User: I want to learn what makes a binder better against the rhodanese domain-containing protein from Hyphomicrobiales. Here are the sequences.
Target (possibly one domain of the full protein): MAAGAMLGGAAQGARPAAAAPDTALPKSKQTVLGLYMTPRETAETMAKEGKKTLFVDVRTRGEMMFTGWAPAIDGHVPFVDVTEFWDWDDKEGRYRLEAHPTFSQDVGRLLAAKGLAKTDRVIVMCRSGDRSARAVDKLAEAGFTQVYSQHEGFEGDLAADGRRSVNGWKNAGLPWTFKPDKAKFYLGNR
Starting binder, 65 residues: QDEDSFDSWFNGQEMYEKLRAIVREAVDNGDPAGLRRLLDQFSGNPIFREMFAVALLDVFEDDEQ

In silico complex, binder last:
């Protein structure tokens, strides 16, 4: 077999098994800094080094209210949210989302309130890892040097049946709640 | 006051789960008329709008490859 001359011993160079590297994340979840955590690694980090780490949920306000959230976070800063007047996006078939205009500054405020700097560890979580990857890149552009995407998110990826039963914070059995917390939720301009 | 707000929000969570299931089924079955009927029926309710927006966001991945 040697794959016959298998390409001349090329079994080494062409091994698809090497195609399952640590970078198997979809491109939509990849970040410039390449720093990632799972839900369990995040929970362990916060339990052991929480004083030196900022953990931020960047989902919409509606998601925080209706799908639950992790008490382990230090705060909530939406990366995107519905527009003020609920504009409809005909191309996407849903309400239009817009970038939160002061996102990086608001995360910086959470850092300062916790006595941390942009050189300290920040972990960003969204629903399933796509928005947190974009949010992490935005923070890196703003000078944050240790920003991690929790790449499974709070709810995780869709399964074939349309349920989010594959991965994520909730499915990992980590603590979460529906009860709102004004001290952690983003309140905007009061 | 906070207890009233929490109870109202808690009831909304149960309603959201029902709405999410309805929205998911309508998308799976290709029933845009059903989604439009829901929107028309409740579009003046700001809590419904939030739930509907979250449900619509949930039925698709954030990015398409």
């Amino acid at each position: 077999m040697a794959a016959g001359a298998m390409l001349g011993g090329a079994a080494q160079g062409a091994r698809p098994a090497a195609a399952a590297p640590d970078t198997a994340l979809p491109k939509s979840k990849q970040t410039v800094l390449g720093l990632y955590m799972t839900p369990r690694e995040t929970a362990e980090t916060m339990a052991k080094e929480g004083k030196k780490t900022l953990f931020v949920d960047v989902r919409t306000r509606g998601e925080m209210m209706f799908t639950g959230w992790a008490p382990a976070i230090d705060g909530h800063v939406p990366f995107v949210d519905v527009t003020e007047f609920w504009d409809w996006d005909d191309k996407e078939g849903r309400y239009r989302l817009e970038a939160h205009p002061t996102f990086s500054q608001d995360v910086g405020r959470l850092l300062a309130a916790k006595g941390l700097a942009k050189t300290d560890r920040v972990i960003v979580m969204c629903r399933s890892g796509d928005r947190s990857a974009r949010a992490v890149d935005k923070l890196a552009e703003a000078g944050f040097t240790q920003v991690y995407s929790q790449h499974e998110g709070f709810e995780g990826d869709l399964a074939a049946d349309g349920r989010r039963s594959v991965n994520g914070w909730k499915n990992a059995g980590l603590p979460w709640t529906f009860k709102p917390d004004k001290a952690k939720f983003y309140l905007g301009n009061r | 006051q906070d207890e009233d707000s929490f109870d109202s929000w808690f009831n909304g969570q149960e309603m959201y789960e029902k709405l999410r299931a309805i929205v998911r089924e309508a998308v799976d079955n290709g029933d845009p008329a059903g989604l439009r009927r829901l929107l028309d029926q409740f579009s003046g309710n700001p809590i419904f709008r939030e739930m509907f927006a979250v449900a619509l966001l949930d039925v698709f991945e954030d990015d398409e490859q």
How does the starting design sit?

Reply: It is a three-helix minibinder that leans on the target mostly through helices 1 and 3. On helix 1, Trp9, Gln13 and Tyr16 cover the target's Phe66 and Phe178. On helix 3, Arg49 and Glu50 lie against the target's Trp86, Phe52 meets its Tyr95, and Leu56 meets its Trp88. Near the end of that helix, Asp58, Glu61 and Asp62 face target arginines. Every structure and every binding outcome here comes from a structure prediction model scoring the interface, not from an experiment.

User: Trial 1 makes two swaps, Trp9 to Pro and Val54 to Thr. Is this variant predicted to be the better binder?

Reply: No, predicted worse. In the starting design, Trp9 packs against the target's Phe178 and Pro180, and Val54 against its Gly62 and Glu63. The model finds no reliable placement for the variant, so there are no new contacts to explain the drop or divide the blame. The starting design stays the best.

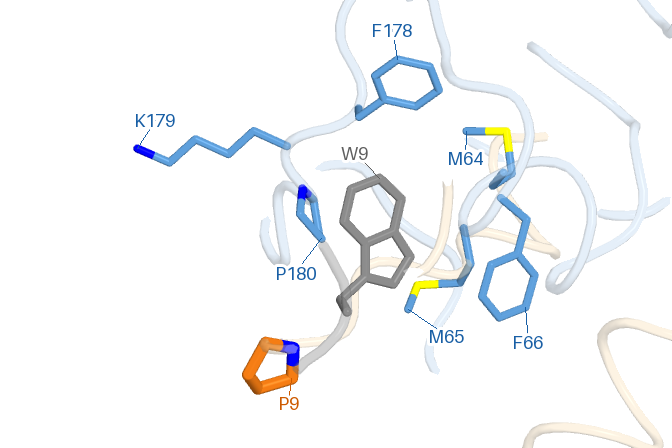
Binder Trp9 to Pro, old side chain gray and new one orange, laid onto the earlier pose beside the target's Met64, Met65, Phe66, Phe178, Lys179 and Pro180 in blue. Here and below, any dashes link polar atoms that lie close in one sampled model; the text counts only contacts that most of the models share.

User: Trial 2 swaps Gly12 to Ala on helix 1 and Ala53 to Thr on helix 3. Is predicted binding preserved, improved or reduced?

Reply: Reduced. Gly12 only grazes the target's Phe66, while Ala53 sits against its Tyr95. Both swaps add a little bulk, and Thr adds polarity, but the variant's pose is again unreliable. The contacts don't say which swap matters, and neither is kept.

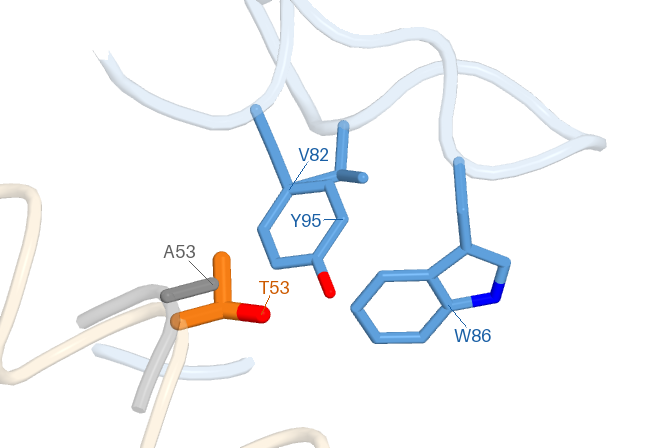
Binder Ala53 to Thr, near the target's Val82, Trp86 and Tyr95.

User: Trial 3 pairs Phe6 to Trp with Leu57 to Ile. How would you rate that for affinity?

Reply: Negative, most likely, and by a large margin. Phe6 has no steady contact with the target. Leu57 packs on the target's Glu63 and Arg94, and its backbone hydrogen-bonds to Arg127. Ile is as greasy as Leu, so polarity can't be the reason, and without a trustworthy pose the cause stays open. The starting design still leads.

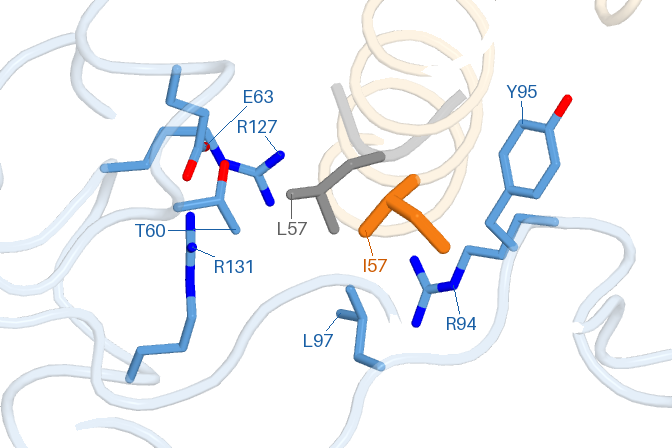
Binder Leu57 to Ile, laid onto the earlier pose, with the target's Thr60, Glu63, Arg94, Tyr95, Leu97, Arg127 and Arg131.

User: Trial 4 swaps Gly12 to Gln and Asp58 to Gln. Does the binder hold onto the target any differently?

Reply: Yes, it is predicted to hold on much better. Asp58 pairs with the target's Arg164 but also crowds its Glu155, like charge against like. Gln58 instead hydrogen-bonds to the target's Glu63 and Glu155, and Gln12 now packs on its Phe66. A likely reason is that a neutral side chain suits those acids better than another acid. The whole pose shifts too, bringing Arg36 into a salt bridge with the target's Asp90, so neither swap can claim the gain alone. Both carry forward in the best design so far.

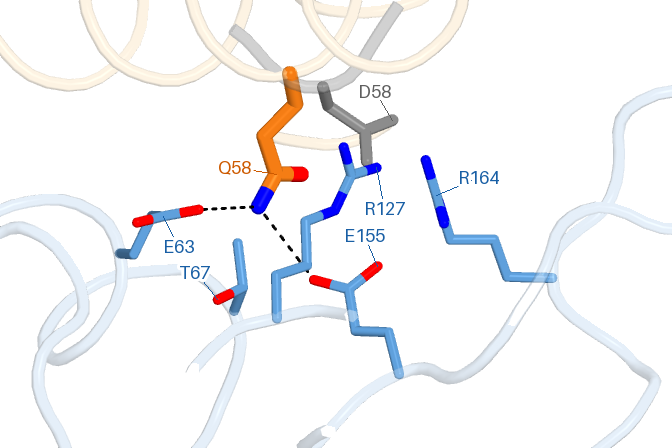
Binder Asp58 to Gln, with the target's Glu63, Thr67, Arg127, Glu155 and Arg164.

User: Trial 5 stays on helix 3, with Glu61 to Asp and Asp62 to Ser. Does this compromise recognition of the target?

Reply: Yes, recognition is predicted to be badly compromised. In the shifted pose, Glu61 forms salt bridges with the target's Arg127 and Arg131, and Asp62 with its Arg127 and Arg164. Asp61 keeps the charge on a shorter side chain; Ser62 has no charge. Weaker pairing with the arginines is a plausible cause, though the variant has no dependable pose and the swaps aren't separated. Both are dropped.

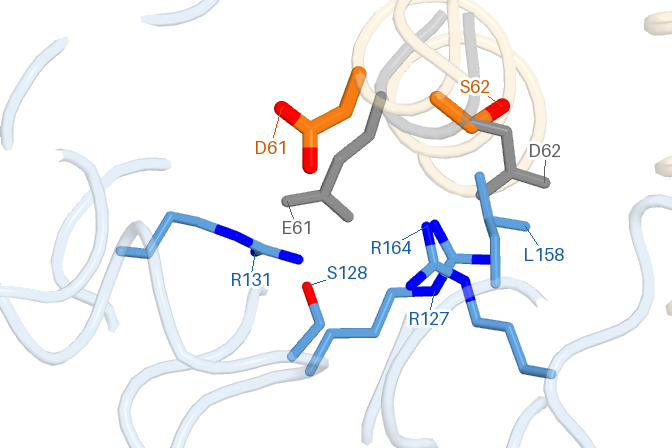
Binder Glu61 to Asp and Asp62 to Ser, laid onto the earlier pose, with the target's Arg127, Ser128, Arg131, Leu158 and Arg164.

User: Trial 6 swaps Glu50 to Leu and brings back Val54 to Thr. Is this the better binder, by prediction?

Reply: Yes, predicted better. Glu50 packs on the target's Gly62, Phe66 and Trp86, and its side chain hydrogen-bonds to the backbone of Gly62. Leu50 gives up that bond but keeps the packing, and Thr54 stays against Gly62 and Glu63 as Val54 did. Probably a greasy side chain is more at home beside Phe66 and Trp86 than a charged one, though Thr54 may contribute. Leu50 and Thr54 join the best design so far.

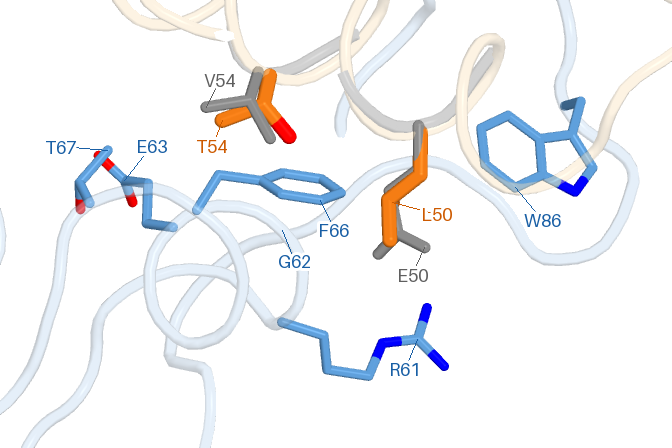
Binder Glu50 to Leu and Val54 to Thr, with the target's Arg61, Gly62, Glu63, Phe66, Thr67 and Trp86.

User: Trial 7 swaps Leu39 to Met on helix 2 and Leu56 to Gln on helix 3. Is predicted binding preserved, improved or reduced?

Reply: Preserved. Met39 covers the target's Trp88 and Tyr95 just as Leu39 does. Gln56 no longer packs on Tyr95, but its side chain hydrogen-bonds to the backbone of Gly93 and Tyr95. That trade may roughly balance. Glu64 also loses its salt bridge with the target's Arg94, at no visible cost. The best design is unchanged.

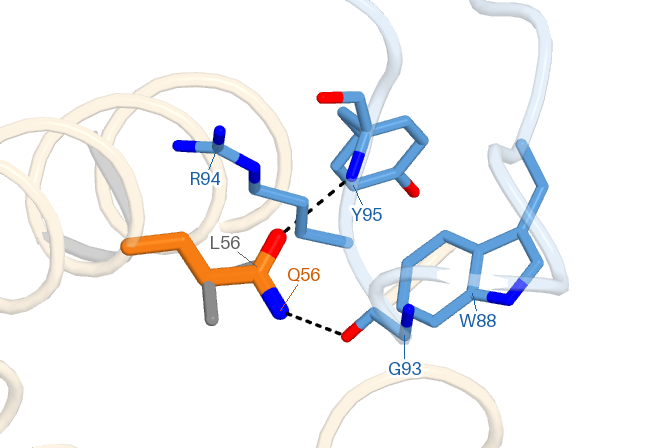
Binder Leu56 to Gln, with the target's Trp88, Gly93, Arg94 and Tyr95.

User: Trial 8 swaps Gln13 to His and Met51 to Ile. Positive, negative or null for affinity?

Reply: Null, most likely. His13 still packs on the target's Phe178 and adds a side-chain hydrogen bond to the backbone of Phe66. Ile51 packs on Phe66 as Met51 does, one greasy side chain for another. Meanwhile Gln12 loses its hydrogen bond to the backbone of the target's Met65, which may offset the gain. Neither swap is carried forward.

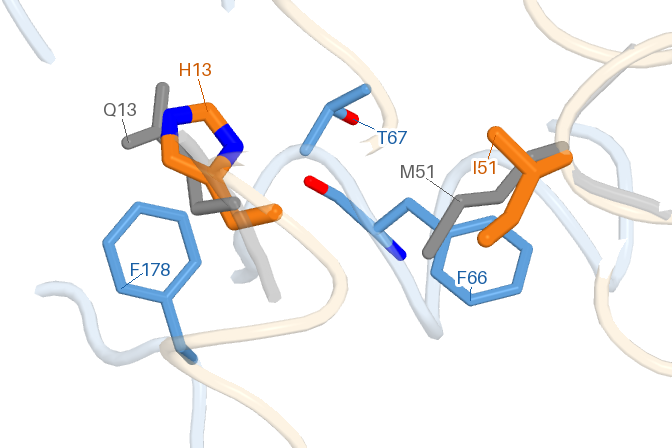
Binder Gln13 to His and Met51 to Ile, with the target's Phe66, Thr67 and Phe178.

User: Trial 9 combines Trp9 to Pro, Gln13 to His and Leu56 to Gln. Does the binder hold on any differently?

Reply: Not really; the prediction is about the same. Pro9 still touches the target's Phe178, Lys179 and Pro180, as Trp9 does. His13 again gains its bond to the backbone of Phe66, and Gln56 again swaps packing on Tyr95 for backbone hydrogen bonds. So Pro9 is tolerated in this company, and trial 1 can't be put down to proline alone. The best design stays put.

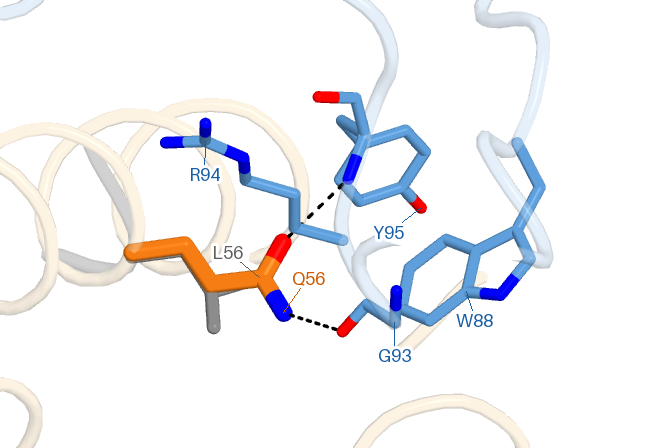
Binder Leu56 to Gln in the triple variant, with the target's Trp88, Gly93, Arg94 and Tyr95.

User: Trial 10 swaps Gln12 to Asp and Tyr16 to Trp, both on helix 1. Does that compromise recognition?

Reply: Yes, severely, according to the model. Gln12 packs on the target's Phe66 and hydrogen-bonds to the backbone of Met65; Asp12 keeps no steady contact. Trp16 still packs on Phe66 and Thr67, but nearby Trp9 comes away from Phe178, Lys179 and Pro180. A short, charged side chain is probably a poor match for Phe66, though Trp16 isn't cleared. Both swaps are discarded.

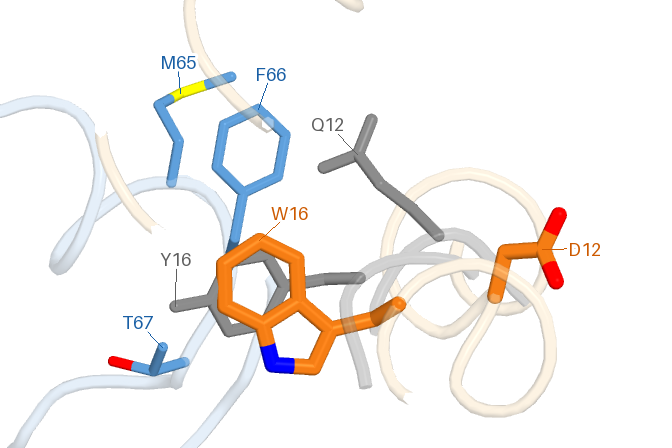
Binder Gln12 to Asp and Tyr16 to Trp, with the target's Met65, Phe66 and Thr67.

User: Trial 11 swaps Asp2 to Glu and Leu56 to Gln. Is this one predicted to be better?

Reply: No, predicted comparable. Residue 2 has no steady contact with the target in either form. Gln56 keeps its packing on Arg94 and its bonds to the backbone of Gly93 and Tyr95, but loses Trp88 and Tyr95 as packing partners. Again, polar contacts seem to make up for lost greasy ones. The best design so far keeps Asp2 and Leu56.

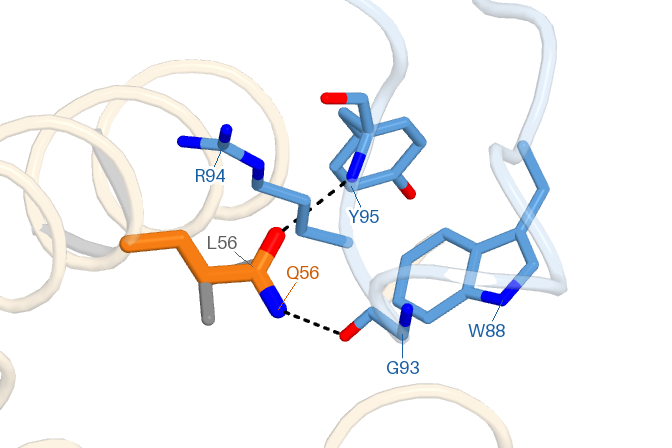
Binder Leu56 to Gln beside Asp2 to Glu's unchanged surroundings, with the target's Trp88, Gly93, Arg94 and Tyr95.

User: Trial 12 swaps Ser5 to Ala and Phe52 to Asp. Preserved, improved or reduced?

Reply: Reduced, and heavily, by prediction. Ser5 doesn't steadily touch the target, whereas Phe52 packs on its Trp88 and Tyr95. The variant has no reliable pose, but a charged side chain in place of an aromatic one facing two aromatics is the likely trouble. Neither swap is kept.

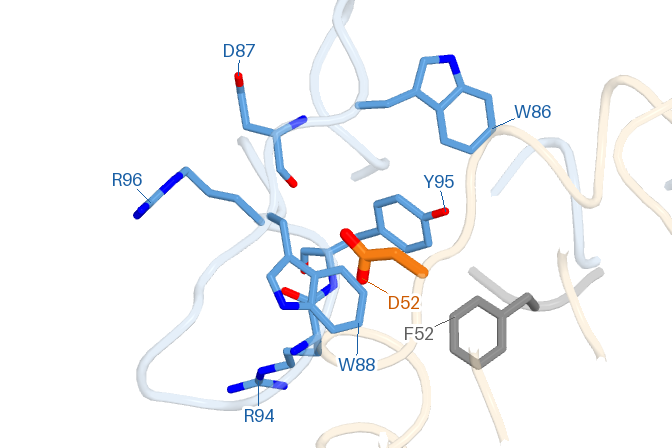
Binder Phe52 to Asp, laid onto the earlier pose, with the target's Trp86, Asp87, Trp88, Arg94, Tyr95 and Arg96.

User: Trial 13 puts Gln13 to His, Leu39 to Met and Met51 to Ile together. How do you rate it?

Reply: Positive, most likely. His13 bonds to the backbone of the target's Phe66 and packs on Phe178, Ile51 stays on Phe66, and Met39 stays on Trp88 and Tyr95. Leu35 and Arg36 also come to rest on Trp88. Trial 8 had His13 and Ile51 without Met39 and came out level, so Met39 seems to help in this setting, perhaps by letting helix 2 settle on Trp88. All three swaps enter the best design so far.

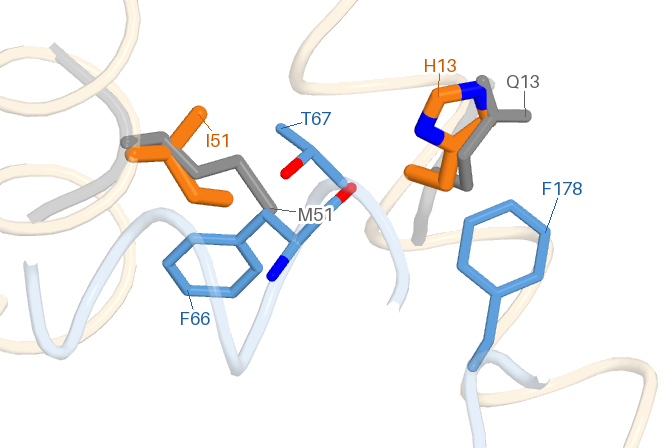
Binder Gln13 to His and Met51 to Ile, with the target's Phe66, Thr67 and Phe178.

User: Trial 14 swaps Arg20 to Lys, Arg24 to Lys and Phe60 to Ala. Does the binder hold on any differently?

Reply: Yes, it is predicted to lose hold. Lys20 still sits near the target's Arg127, like charges together, and residue 24 has no steady contact either way. Ala60 still touches Arg94, but with far less side chain than Phe60. That lost bulk is a reasonable suspect, and Leu35 also leaves Trp88 and Gly93. The three swaps aren't separated, and none is kept.

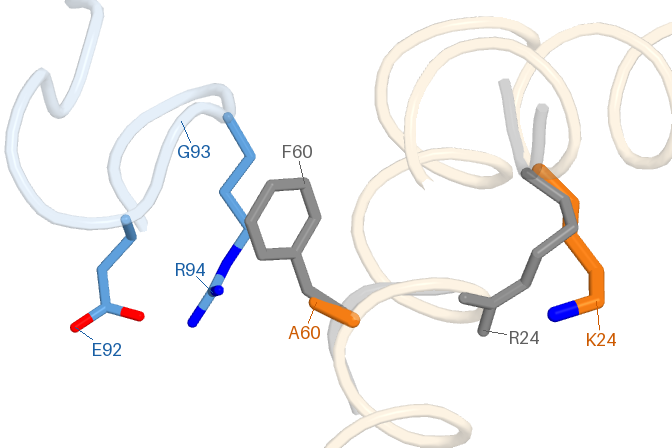
Binder Phe60 to Ala and Arg24 to Lys, with the target's Glu92, Gly93 and Arg94.

User: Trial 15 swaps Ser5 to Ala and Phe10 to Glu. Does this compromise recognition?

Reply: No, recognition is predicted to be unaffected. Residue 5 makes no steady contact before or after, and Glu10 still packs on the target's Phe178 as Phe10 does. An aromatic side chain therefore doesn't look essential at position 10. The best design remains as it was.

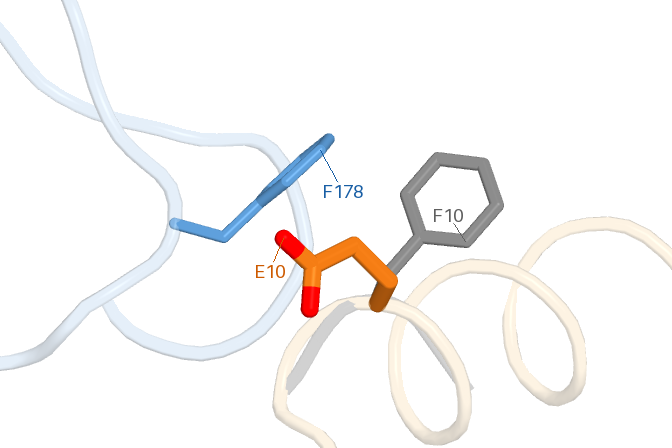
Binder Phe10 to Glu, with the target's Phe178.

User: Trial 16 swaps Arg49 to Ile, Phe60 to Val and Glu64 to Leu. Is it predicted to be the better binder?

Reply: No, predicted worse. Ile49 stays on the target's Trp86 and Val60 on its Arg94, while Leu64 loses Glu64's salt bridge with Arg94. That bridge also vanishes in trials 7 and 11 without harm, so its loss alone is a weak explanation. The smaller side chain at 60 fits both this result and trial 14, but other swaps are present each time. The best design is not replaced.

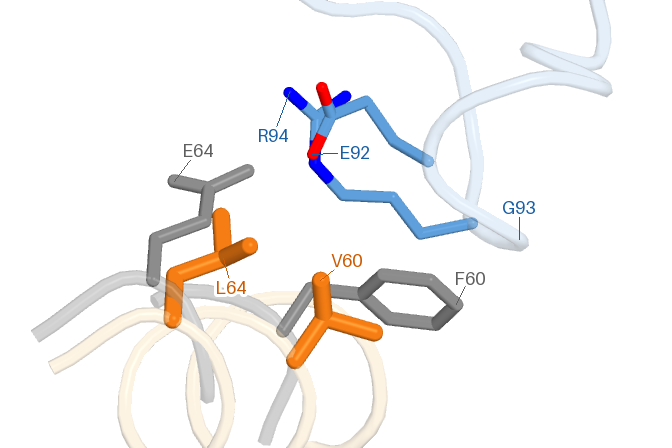
Binder Phe60 to Val and Glu64 to Leu, with the target's Glu92, Gly93 and Arg94.

User: So which design finishes on top?

Reply: The one from trial 13, predicted to be far better than the start. It carries Gln12, His13, Met39, Leu50, Ile51, Thr54 and Gln58.
Final binder: QDEDSFDSWFNQHEMYEKLRAIVREAVDNGDPAGLRRLMDQFSGNPIFRLIFATALLQVFEDDEQ

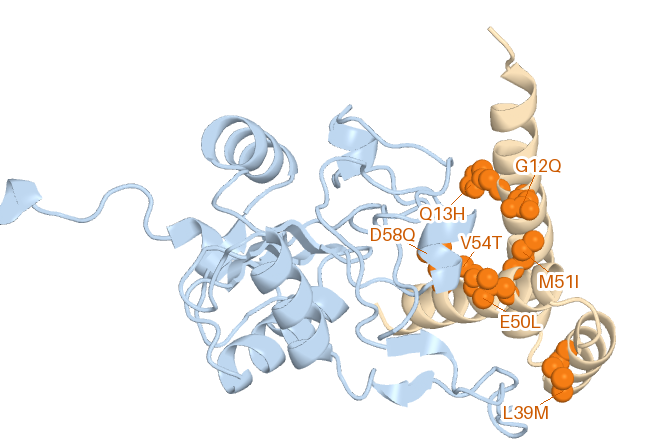
The whole final complex, target pale blue and binder pale orange, with the side chains that differ from the start as orange spheres.

User: What does this target want from a binder?

Reply: The predictions favor three kinds of surface. Against the target's Phe66, Trp86, Trp88 and Tyr95, they favor greasy or aromatic side chains: Leu50, Ile51 and Phe52 on helix 3, with Met39 on helix 2. Avoid an acid at 52. Keeping Phe60 against Arg94 also looks wise, since both smaller replacements come in losing combinations.

Beside the target's Glu63 and Glu155, they favor a neutral, hydrogen-bonding side chain such as Gln58 over an acid. Facing Arg127, Arg131 and Arg164, they favor keeping the acids Glu61 and Asp62, though those two were only changed together.

On helix 1, Gln12 appears in a winning pair and Asp12 in a badly losing one, so a neutral polar residue is the safer choice there. His13 is at least tolerated. Positions 10 and 56 are forgiving: Glu10 and Gln56 cost nothing visible. Positions 9, 16 and 64 remain unsettled, because their swaps were never tested alone.